# Side-chain chemistry of a nanobody against a cupin domain

A surface made of β-strands and loops poses a mixed chemical problem: nonpolar side chains lie among small polar residues, charges and exposed backbone, and a binder must cover the former without leaving buried polar groups unpaired. The target here is a cupin domain-containing protein from Bacillota, and the binder is a nanobody. All structures are modelled, so every effect on binding is a prediction rather than a measurement.

Target sequence: MTTERVEHMAGGQGHALVKRLLDEKQLNGKCKLYAQVTLEPGCSLGYHEHHNESETYYILSGKGIYSDNGTLRMVQAGDVTFTPDGKGHGLTNSGDEDLVFMALIILD

Starting nanobody: QLQLVESGGGLVQAGGSMRLSCAASGSISDSLMGWHRQAPGKQRELVAAIRGDSTVYDDSVKGRFTISRDNTKNTVYLQMNSLKVEDTAVYYCARFGTRGDPLVYWGQGTQVTVSS

Predicted complex (target, then binder):
Amino acid sequence: MTTERVEHMAGGQGHALVKRLLDEKQLNGKCKLYAQVTLEPGCSLGYHEHHNESETYYILSGKGIYSDNGTLRMVQAGDVTFTPDGKGHGLTNSGDEDLVFMALIILD
Amino acid sequence: QLQLVESGGGLVQAGGSMRLSCAASGSISDSLMGWHRQAPGKQRELVAAIRGDSTVYDDSVKGRFTISRDNTKNTVYLQMNSLKVEDTAVYYCARFGTRGDPLVYWGQGTQVTVSS
Repeated sequence: MTTERVEHMAGGQGHALVKRLLDEKQLNGKCKLYAQVTLEPGCSLGYHEHHNESETYYILSGKGIYSDNGTLRMVQAGDVTFTPDGKGHGLTNSGDEDLVFMALIILD
Repeated sequence: QLQLVESGGGLVQAGGSMRLSCAASGSISDSLMGWHRQAPGKQRELVAAIRGDSTVYDDSVKGRFTISRDNTKNTVYLQMNSLKVEDTAVYYCARFGTRGDPLVYWGQGTQVTVSS
């Protein structure tokens, strides 16, 4: 499996390292994405909204500042976030170590 | 090159108050700004962060510390009340990456020492 470098993902700062775990056939039209994502220190996923889909992050390691529909909160290893249809979110690596999380997008 | 300069640190008795300032050499109005601290022998840790009107705090300082900003002065503040000896650390201001500049900028730090 190949790690993809995505610059300014969702309008964010720096880049994200995206390791897609399932291909389109395995996702079977049910999910848009199942990936391990790495944000290096200072990198972020830009604030963005979801439409006709939802997104879950499961934090594996590191710490970050999560924008939950515009409200900031801290996240750390073991935390789960959920953004339903019609809401937005963003994630910034606020620490000195890599922020690693699982990302799952479920299609409506 | 953005520069961040912290000021306002020093010696204070436990239970006291202190206000830190972080002056930026450029606009911070759209930035995620943070205060971090590093106690002797410890890792640097986030204390508080602000973006727009939204704020977040580490649990150890909630209710005692307040982060704020003045965009006209390009300055971020940390008001520290009810200080404890365990708040003793070097405090650093940070600007997290923006569009077109992914680097995190750090100030040189200001020492806060809380005596019993």

Numbering runs sequentially along each chain and follows no antibody scheme. Each round edits the template, meaning the best design so far. Edited residues always belong to the nanobody, in its framework or its three binding loops (CDR1 to CDR3), and the residues they touch belong to the target.

Round 1. The edits are arginine 51 to tyrosine in CDR2, and glycine 97 to serine and glycine 100 to leucine in CDR3. Arg51 grazes Leu72, Gly97 grazes Gln13, and Gly100 has no steady partner. The variant is a poorer predicted binder and is set aside. It has no reliable placement on the target, possibly because losing two glycines restricts the shapes CDR3 can adopt.

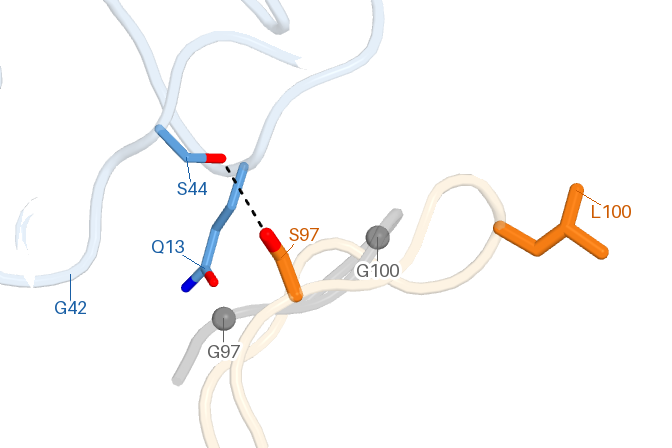
Glycine 97 to serine and glycine 100 to leucine near Gln13, Gly42 and Ser44, with old side chains gray, new ones orange and target residues blue. Here and below, any dashes link polar atoms that lie close in one sampled model; the text counts only contacts that most of the models share.

Round 2. Leucine 32 to phenylalanine in CDR1 accompanies arginine 99 to isoleucine in CDR3. Leu32 rests against Ile65 and Thr92, while Arg99 makes no lasting contact. Predicted binding is poorer, and the template stands. The model finds no dependable pose; a rigid ring may fit badly against two β-branched residues, although the edit at 99 could also be responsible.

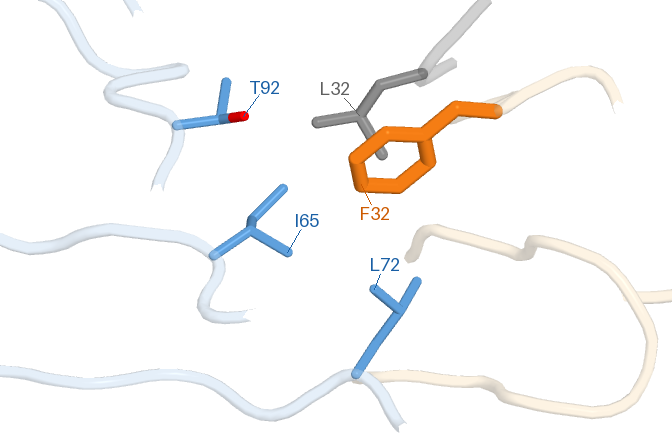
Leucine 32 to phenylalanine beside target Ile65, Leu72 and Thr92.

Round 3. CDR3 receives three edits: glycine 97 to histidine, threonine 98 to tyrosine and valine 104 to tyrosine. Gly97 brushes Gln13, Thr98 has no regular partner, and Val104 lies against Gly42. The result is about as good a predicted binder as the template, which is retained. Tyr104 covers Pro41 as well as Gly42, but His97 only skims Gln13 and Ser44, and Tyr98 only Gln13. This edge seems to accept rings without burying enough of them to matter.

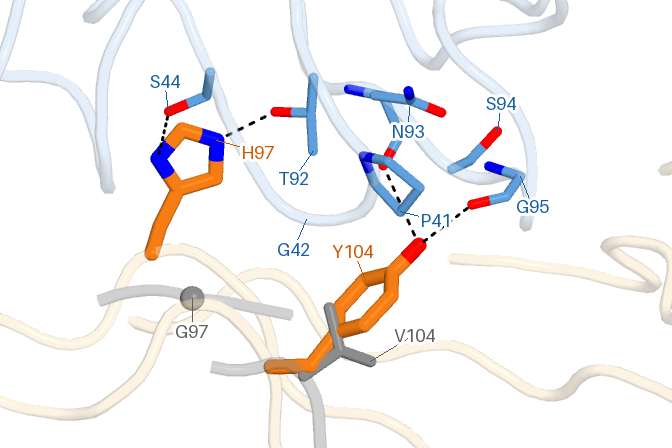
Valine 104 to tyrosine and glycine 97 to histidine near target Pro41, Gly42 and Ser44.

Round 4. Leucine 32 to phenylalanine returns, with phenylalanine 96 to alanine and threonine 98 to asparagine in CDR3. Leu32 meets Ile65 and Thr92, Phe96 covers Thr92 and Ser94, and Thr98 is unengaged. This gives a poorer predicted binder, which is dropped. No convincing complex forms, perhaps because alanine leaves a gap over Thr92 that a ring at 32 cannot fill.

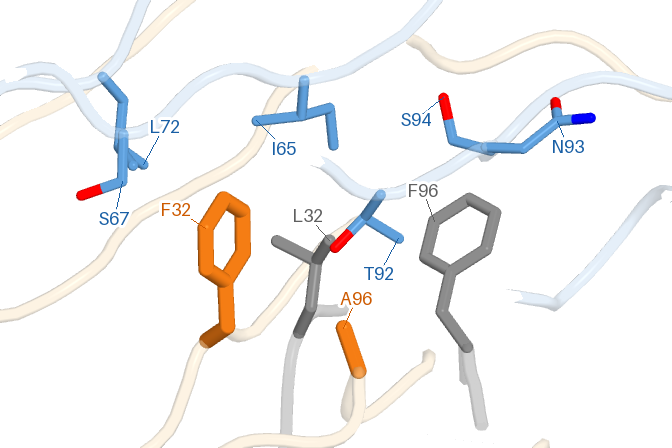
Leucine 32 to phenylalanine and phenylalanine 96 to alanine around target Ile65, Thr92 and Ser94.

Round 5. Arginine 51 to methionine, phenylalanine 96 to glutamine and threonine 98 to glutamate come together. Arg51 just reaches Leu72, Phe96 sits on Thr92 and Ser94, and Thr98 lacks a stable contact. The template stays, as the variant is a poorer predicted binder. Its position is uncertain. Glutamine plausibly costs more to remove from water than phenylalanine and offers less flat surface.

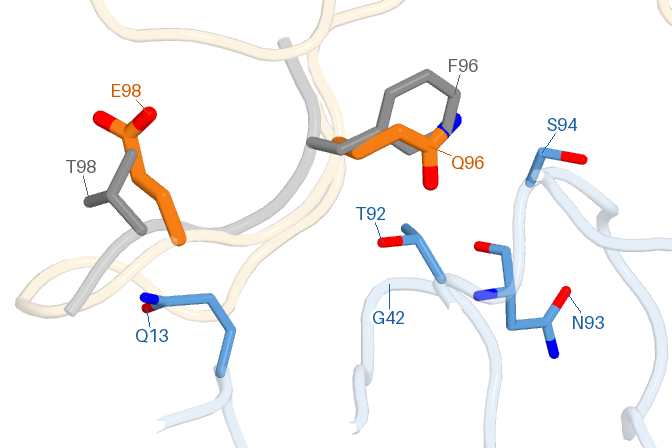
Phenylalanine 96 to glutamine and threonine 98 to glutamate near target Gln13, Thr92 and Ser94.

Round 6. Valine 56 to tyrosine in CDR2 is paired with phenylalanine 96 to asparagine. Val56 lies along Leu72, Arg73 and Met74, and Phe96 along Thr92 and Ser94. The pair makes a poorer predicted binder and is not kept. No trustworthy pose emerges, which could reflect crowding at 56, lost nonpolar surface at 96, or both.

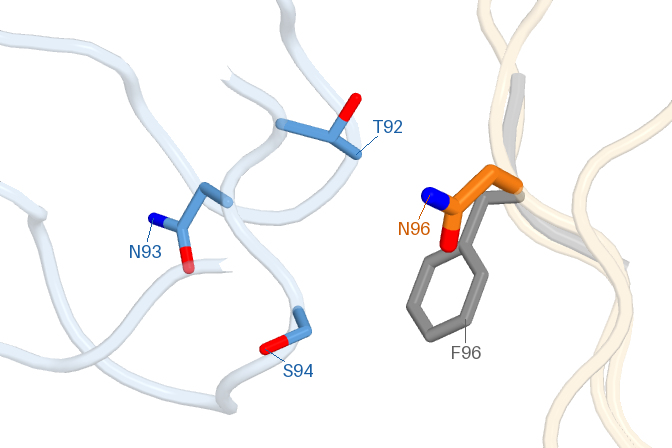
Phenylalanine 96 to asparagine, overlaid on the template's pose, with target Thr92, Asn93 and Ser94.

Round 7. The edits are alanine 49 to serine in CDR2, phenylalanine 96 to methionine and threonine 98 to valine. Ala49 lightly touches Ile65, Phe96 covers Thr92 and Ser94, and Thr98 has no fixed partner. A far poorer predicted binder results, leaving the template in place. The variant cannot be placed with confidence. Nonpolar character alone may be insufficient at 96, or a hydroxyl may be unwelcome beside Ile65.

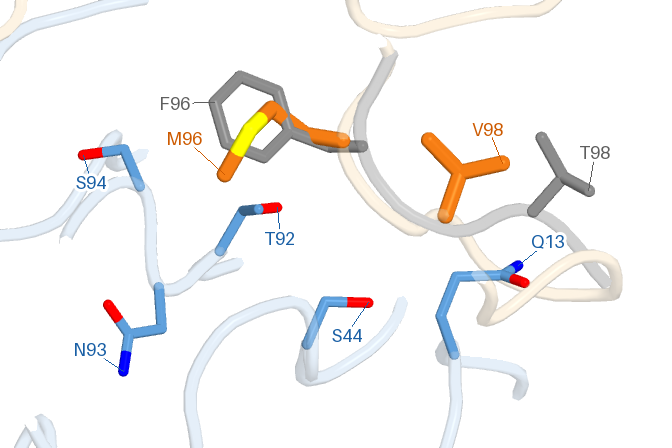
Phenylalanine 96 to methionine and threonine 98 to valine, overlaid on the template's pose, near target Gln13, Thr92 and Ser94.

Round 8. Leucine 32 to valine joins tyrosine 57 to leucine in CDR2 and phenylalanine 96 to threonine. Leu32 and Phe96 together cover Ile65, Thr92 and Ser94, while Tyr57 grazes Met74. The variant is discarded as a poorer predicted binder. It settles into no clear pose, and the shorter side chains at 32 and 96 probably fall short of the strands.

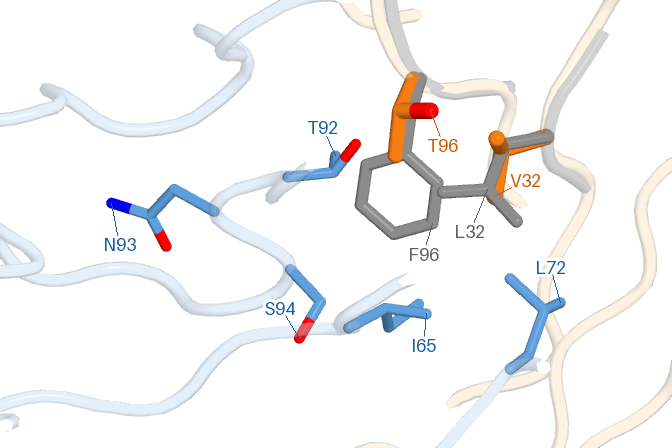
Phenylalanine 96 to threonine and leucine 32 to valine, overlaid on the template's pose, with target Ile65, Thr92 and Ser94.

Round 9. Arginine 51 to asparagine is combined with proline 102 to glutamate in CDR3. Arg51 brushes Leu72, and Pro102 brushes Gln13 and Gly14. This is a far better predicted binder and becomes the template. Asn51 still only grazes Leu72, and Glu102 only Gln13, so these contacts do not explain the gain. Releasing proline's backbone constraint or making the nanobody more negative might help, but neither edit is tested alone.

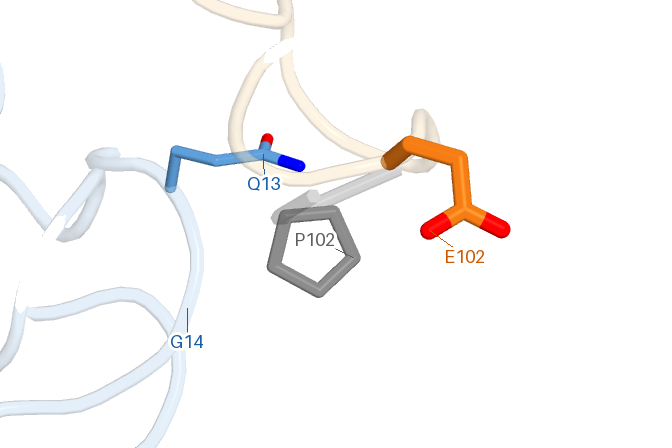
Proline 102 to glutamate beside target Gln13 and Gly14.

Round 10. The edits are aspartate 58 to glutamine in CDR2 and leucine 103 to lysine in CDR3, whose old side chains lightly touch Met74 and Gln13, respectively. Predicted binding is far poorer, and the template holds. Gln58 has no steady partner and Lys103 still skims Gln13, while the nanobody's Glu102 gains packing and a hydrogen bond with His8. The contacts leave the size of the loss unexplained; the shift toward positive charge may contribute.

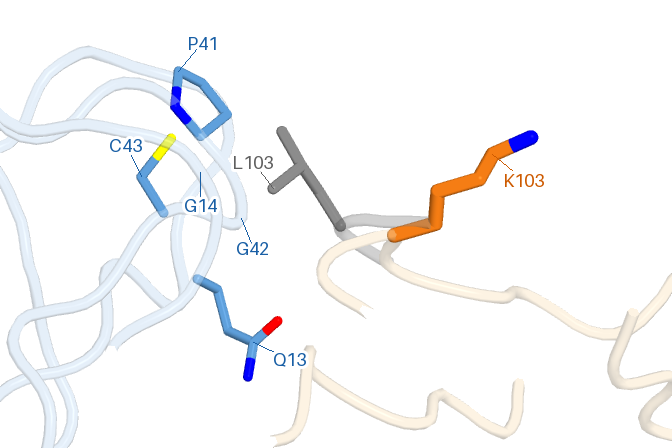
Leucine 103 to lysine near target Gln13, Gly14, Pro41 and Gly42.

Round 11. Serine 54 to histidine in CDR2 comes with arginine 99 to leucine and glutamate 102 to tyrosine. Ser54 nestles against Leu72 and hydrogen-bonds to its backbone, Arg99 now skims Gly11, Gly12 and Gln13, and Glu102 grazes Gln13. The variant, a far poorer predicted binder, is dropped. No reliable complex is found. Histidine may be too large for serine's close approach, though the CDR3 edits may share the blame.

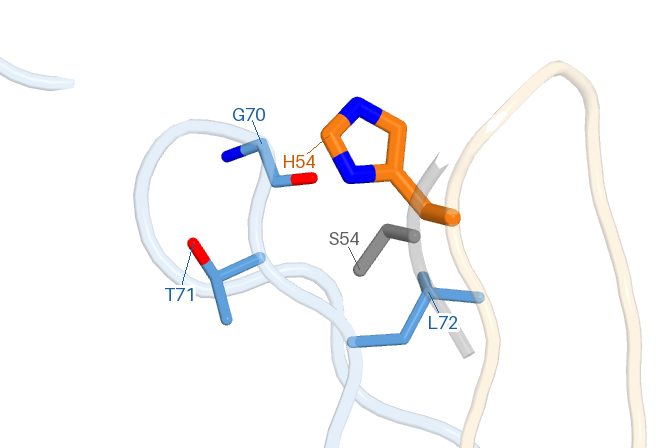
Serine 54 to histidine beside target Gly70, Thr71 and Leu72.

Round 12. Serine 54 to glutamine accompanies glycine 97 to glutamate and glycine 100 to methionine. Ser54 holds Leu72 by packing and a hydrogen bond, and both glycines brush Gln13. The edits yield a far poorer predicted binder and are not carried forward. Gln54 keeps both Leu72 contacts and adds a bond to the Gly70 backbone, Glu97 grazes Gln13, and Met100 finds no partner. The nanobody's Arg44 gains packing against Asp96, but its Phe96 leaves Thr92, suggesting that the extra bond cannot offset disturbed central packing.

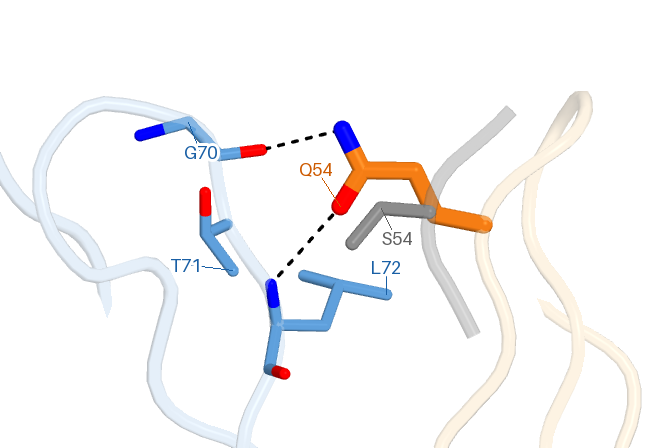
Serine 54 to glutamine beside target Gly70, Thr71 and Leu72.

Round 13. The edits are glycine 52 to aspartate in CDR2, phenylalanine 96 to tryptophan and leucine 103 to proline. Gly52 has no lasting contact, Phe96 lies on Thr92 and Ser94, and Leu103 just reaches Gln13. Predicted binding is much poorer, so the template remains. The pose is unresolved. Tryptophan may overfill its space, and removing a glycine or adding a proline could distort the loops.

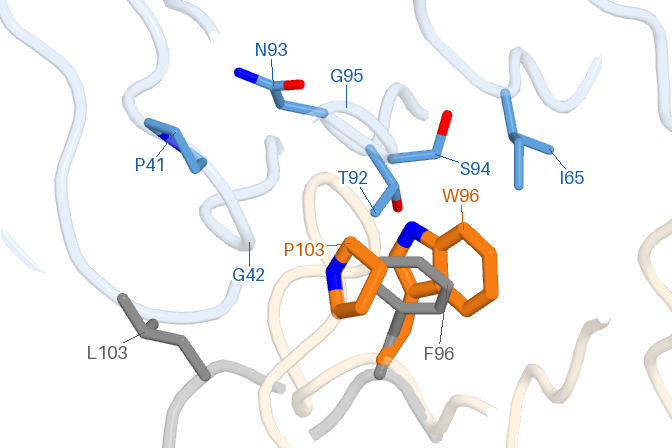
Phenylalanine 96 to tryptophan and leucine 103 to proline, overlaid on the template's pose, near target Gly42, Ile65, Thr92 and Ser94.

Round 14. Leucine 32 to threonine is made with aspartate 58 to leucine and glutamate 102 to aspartate. Leu32 presses on Ile65 and Thr92, Asp58 grazes Met74, and Glu102 grazes Gln13. This far poorer predicted binder is set aside. Thr32 retains only a faint contact with Ile65, Leu58 merely brushes Met74, and Asp102 forms a backbone hydrogen bond to Gln13. Lost nonpolar packing at 32 seems the likeliest cause, although it is not isolated.

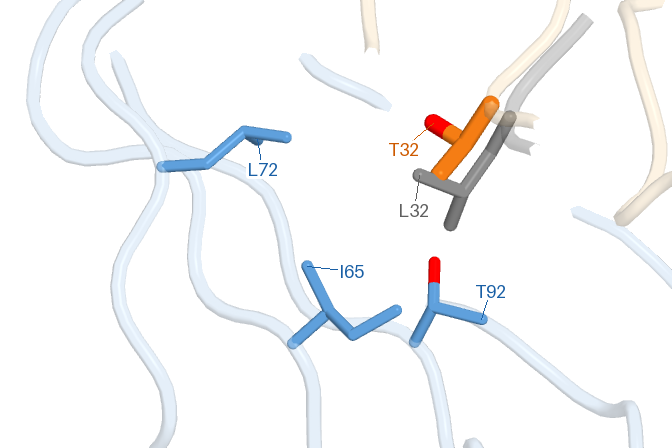
Leucine 32 to threonine beside target Ile65, Leu72 and Thr92.

Round 15. Asparagine 51 to isoleucine, arginine 99 to threonine and glutamate 102 to histidine alter light contacts with Leu72, the Gly11 to Gln13 stretch and Gln13, respectively. The variant is a poorer predicted binder, and the template is unchanged. Ile51 skims Leu72, while Thr99 and His102 have no steady partners. Elsewhere in the nanobody, Leu103 settles on Gly14, but Ser54 loses its bond to Leu72 and Phe96 its packing on Thr92. Peripheral edits can apparently unsettle the centre.

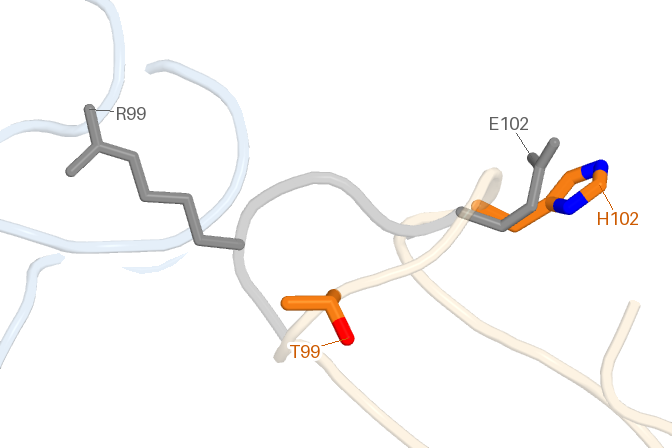
Arginine 99 to threonine and glutamate 102 to histidine, with the template overlaid on the new pose and no target residue near enough to draw.

Round 16. Tyrosine 57 to tryptophan joins glycine 100 to threonine and glutamate 102 to histidine. Tyr57 brushes Met74, and the other two brush Gln13. Predicted binding is far poorer, and the edits are discarded. Trp57 still only grazes Met74 and Thr100 is unengaged, whereas His102 lies against His8 and Gln13 and hydrogen-bonds to both. However, framework Gln43 loses a hydrogen bond to target Glu97, and framework Arg44 a salt bridge to target Asp96, which may outweigh those gains.

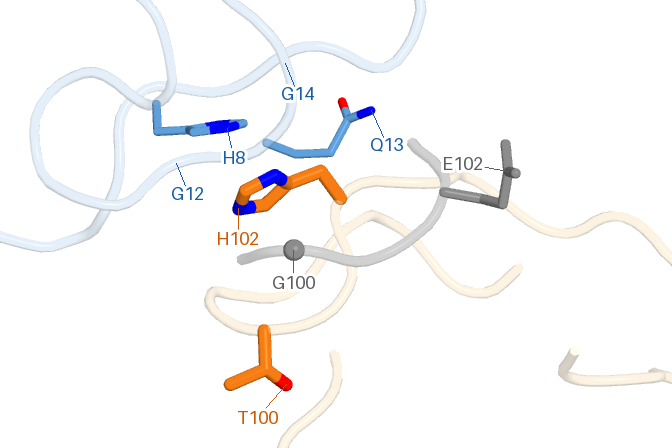
Glutamate 102 to histidine and glycine 100 to threonine near target His8 and Gln13, with the template overlaid on the new pose.

Round 17. Asparagine 51 to arginine restores the starting residue, alongside valine 56 to alanine and, in CDR3, aspartate 101 to glutamate. Asn51 grazes Leu72, Val56 rests on Leu72, Arg73 and Met74, and Asp101 grazes Gln13. A better predicted binder results and becomes the template. Arg51 skims Leu72, Ala56 keeps Leu72 and Arg73 but releases Met74, and Glu101 makes a backbone hydrogen bond to Gln13. The nanobody's Ala49 now sits against Ile65, suggesting that a smaller residue at 56 lets CDR2 approach more closely.

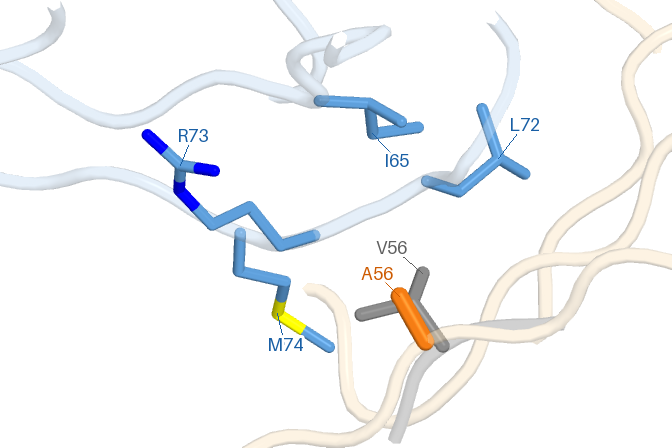
Valine 56 to alanine near target Ile65, Leu72, Arg73 and Met74.

Round 18. Leucine 32 to glycine is paired with aspartate 58 to serine. Leu32 covers Ile65 and Thr92, and Asp58 now rests against Met74. The variant is a far poorer predicted binder and is not kept. No dependable pose remains, plausibly because both edits remove atoms that lie against the target.

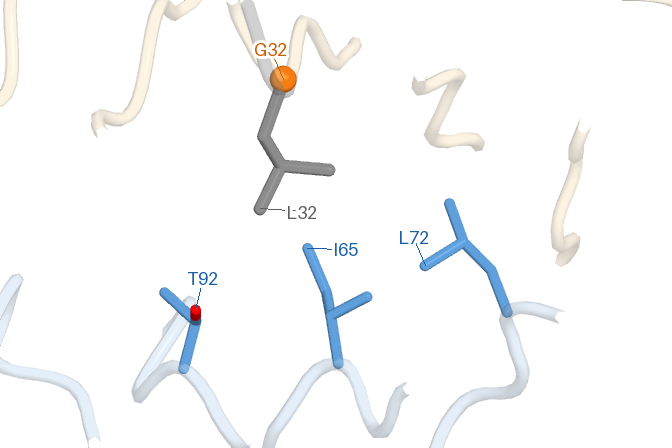
Leucine 32 to glycine, overlaid on the template's pose, with target Ile65, Leu72 and Thr92.

The best design overall comes from round 17. It carries valine 56 to alanine, aspartate 101 to glutamate and proline 102 to glutamate, and is a far better predicted binder than the starting nanobody, with a confidently modelled interface.

Final nanobody: QLQLVESGGGLVQAGGSMRLSCAASGSISDSLMGWHRQAPGKQRELVAAIRGDSTAYDDSVKGRFTISRDNTKNTVYLQMNSLKVEDTAVYYCARFGTRGEELVYWGQGTQVTVSS

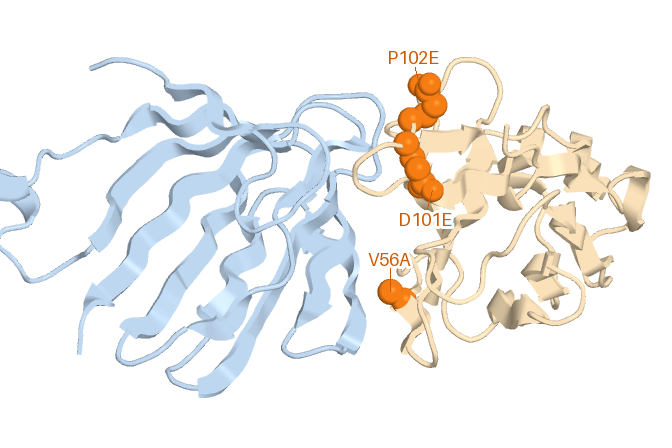
The whole final complex, with the target pale blue, the nanobody pale orange and side chains that differ from the start as orange spheres.

The predictions favor a closely fitted nonpolar centre. The nanobody's Leu32 and Phe96 cover target Ile65 and Thr92, with Phe96 also reaching Ser94, while its Leu46 and Ala49 add cover over Ile65. Along the target strand from Leu72 to Met74, they favor short side chains: serine at 54 to bond with the backbone, alanine at 56, and aspartate at 58 against Met74.

Around this centre, the favored contacts are largely polar. Framework Gln43, Arg44 and Glu45 pair with target Glu97, Asp96 and Lys63, respectively. In CDR3, Thr98 and Glu101 form backbone hydrogen bonds to target Gln13, Arg99 lies against His8, and Leu103 against Gln13 and Gly42. Glutamate at 102 appears in both improved designs, although it has no firm contact in either.

The predictions argue against replacing Leu32 or Phe96, enlarging Ser54, exchanging Asp58 or Gly100, or adding peripheral hydrogen bonds at the expense of central packing and framework pairings. Because the edits always come in groups, each of these preferences is an inference from recurring patterns.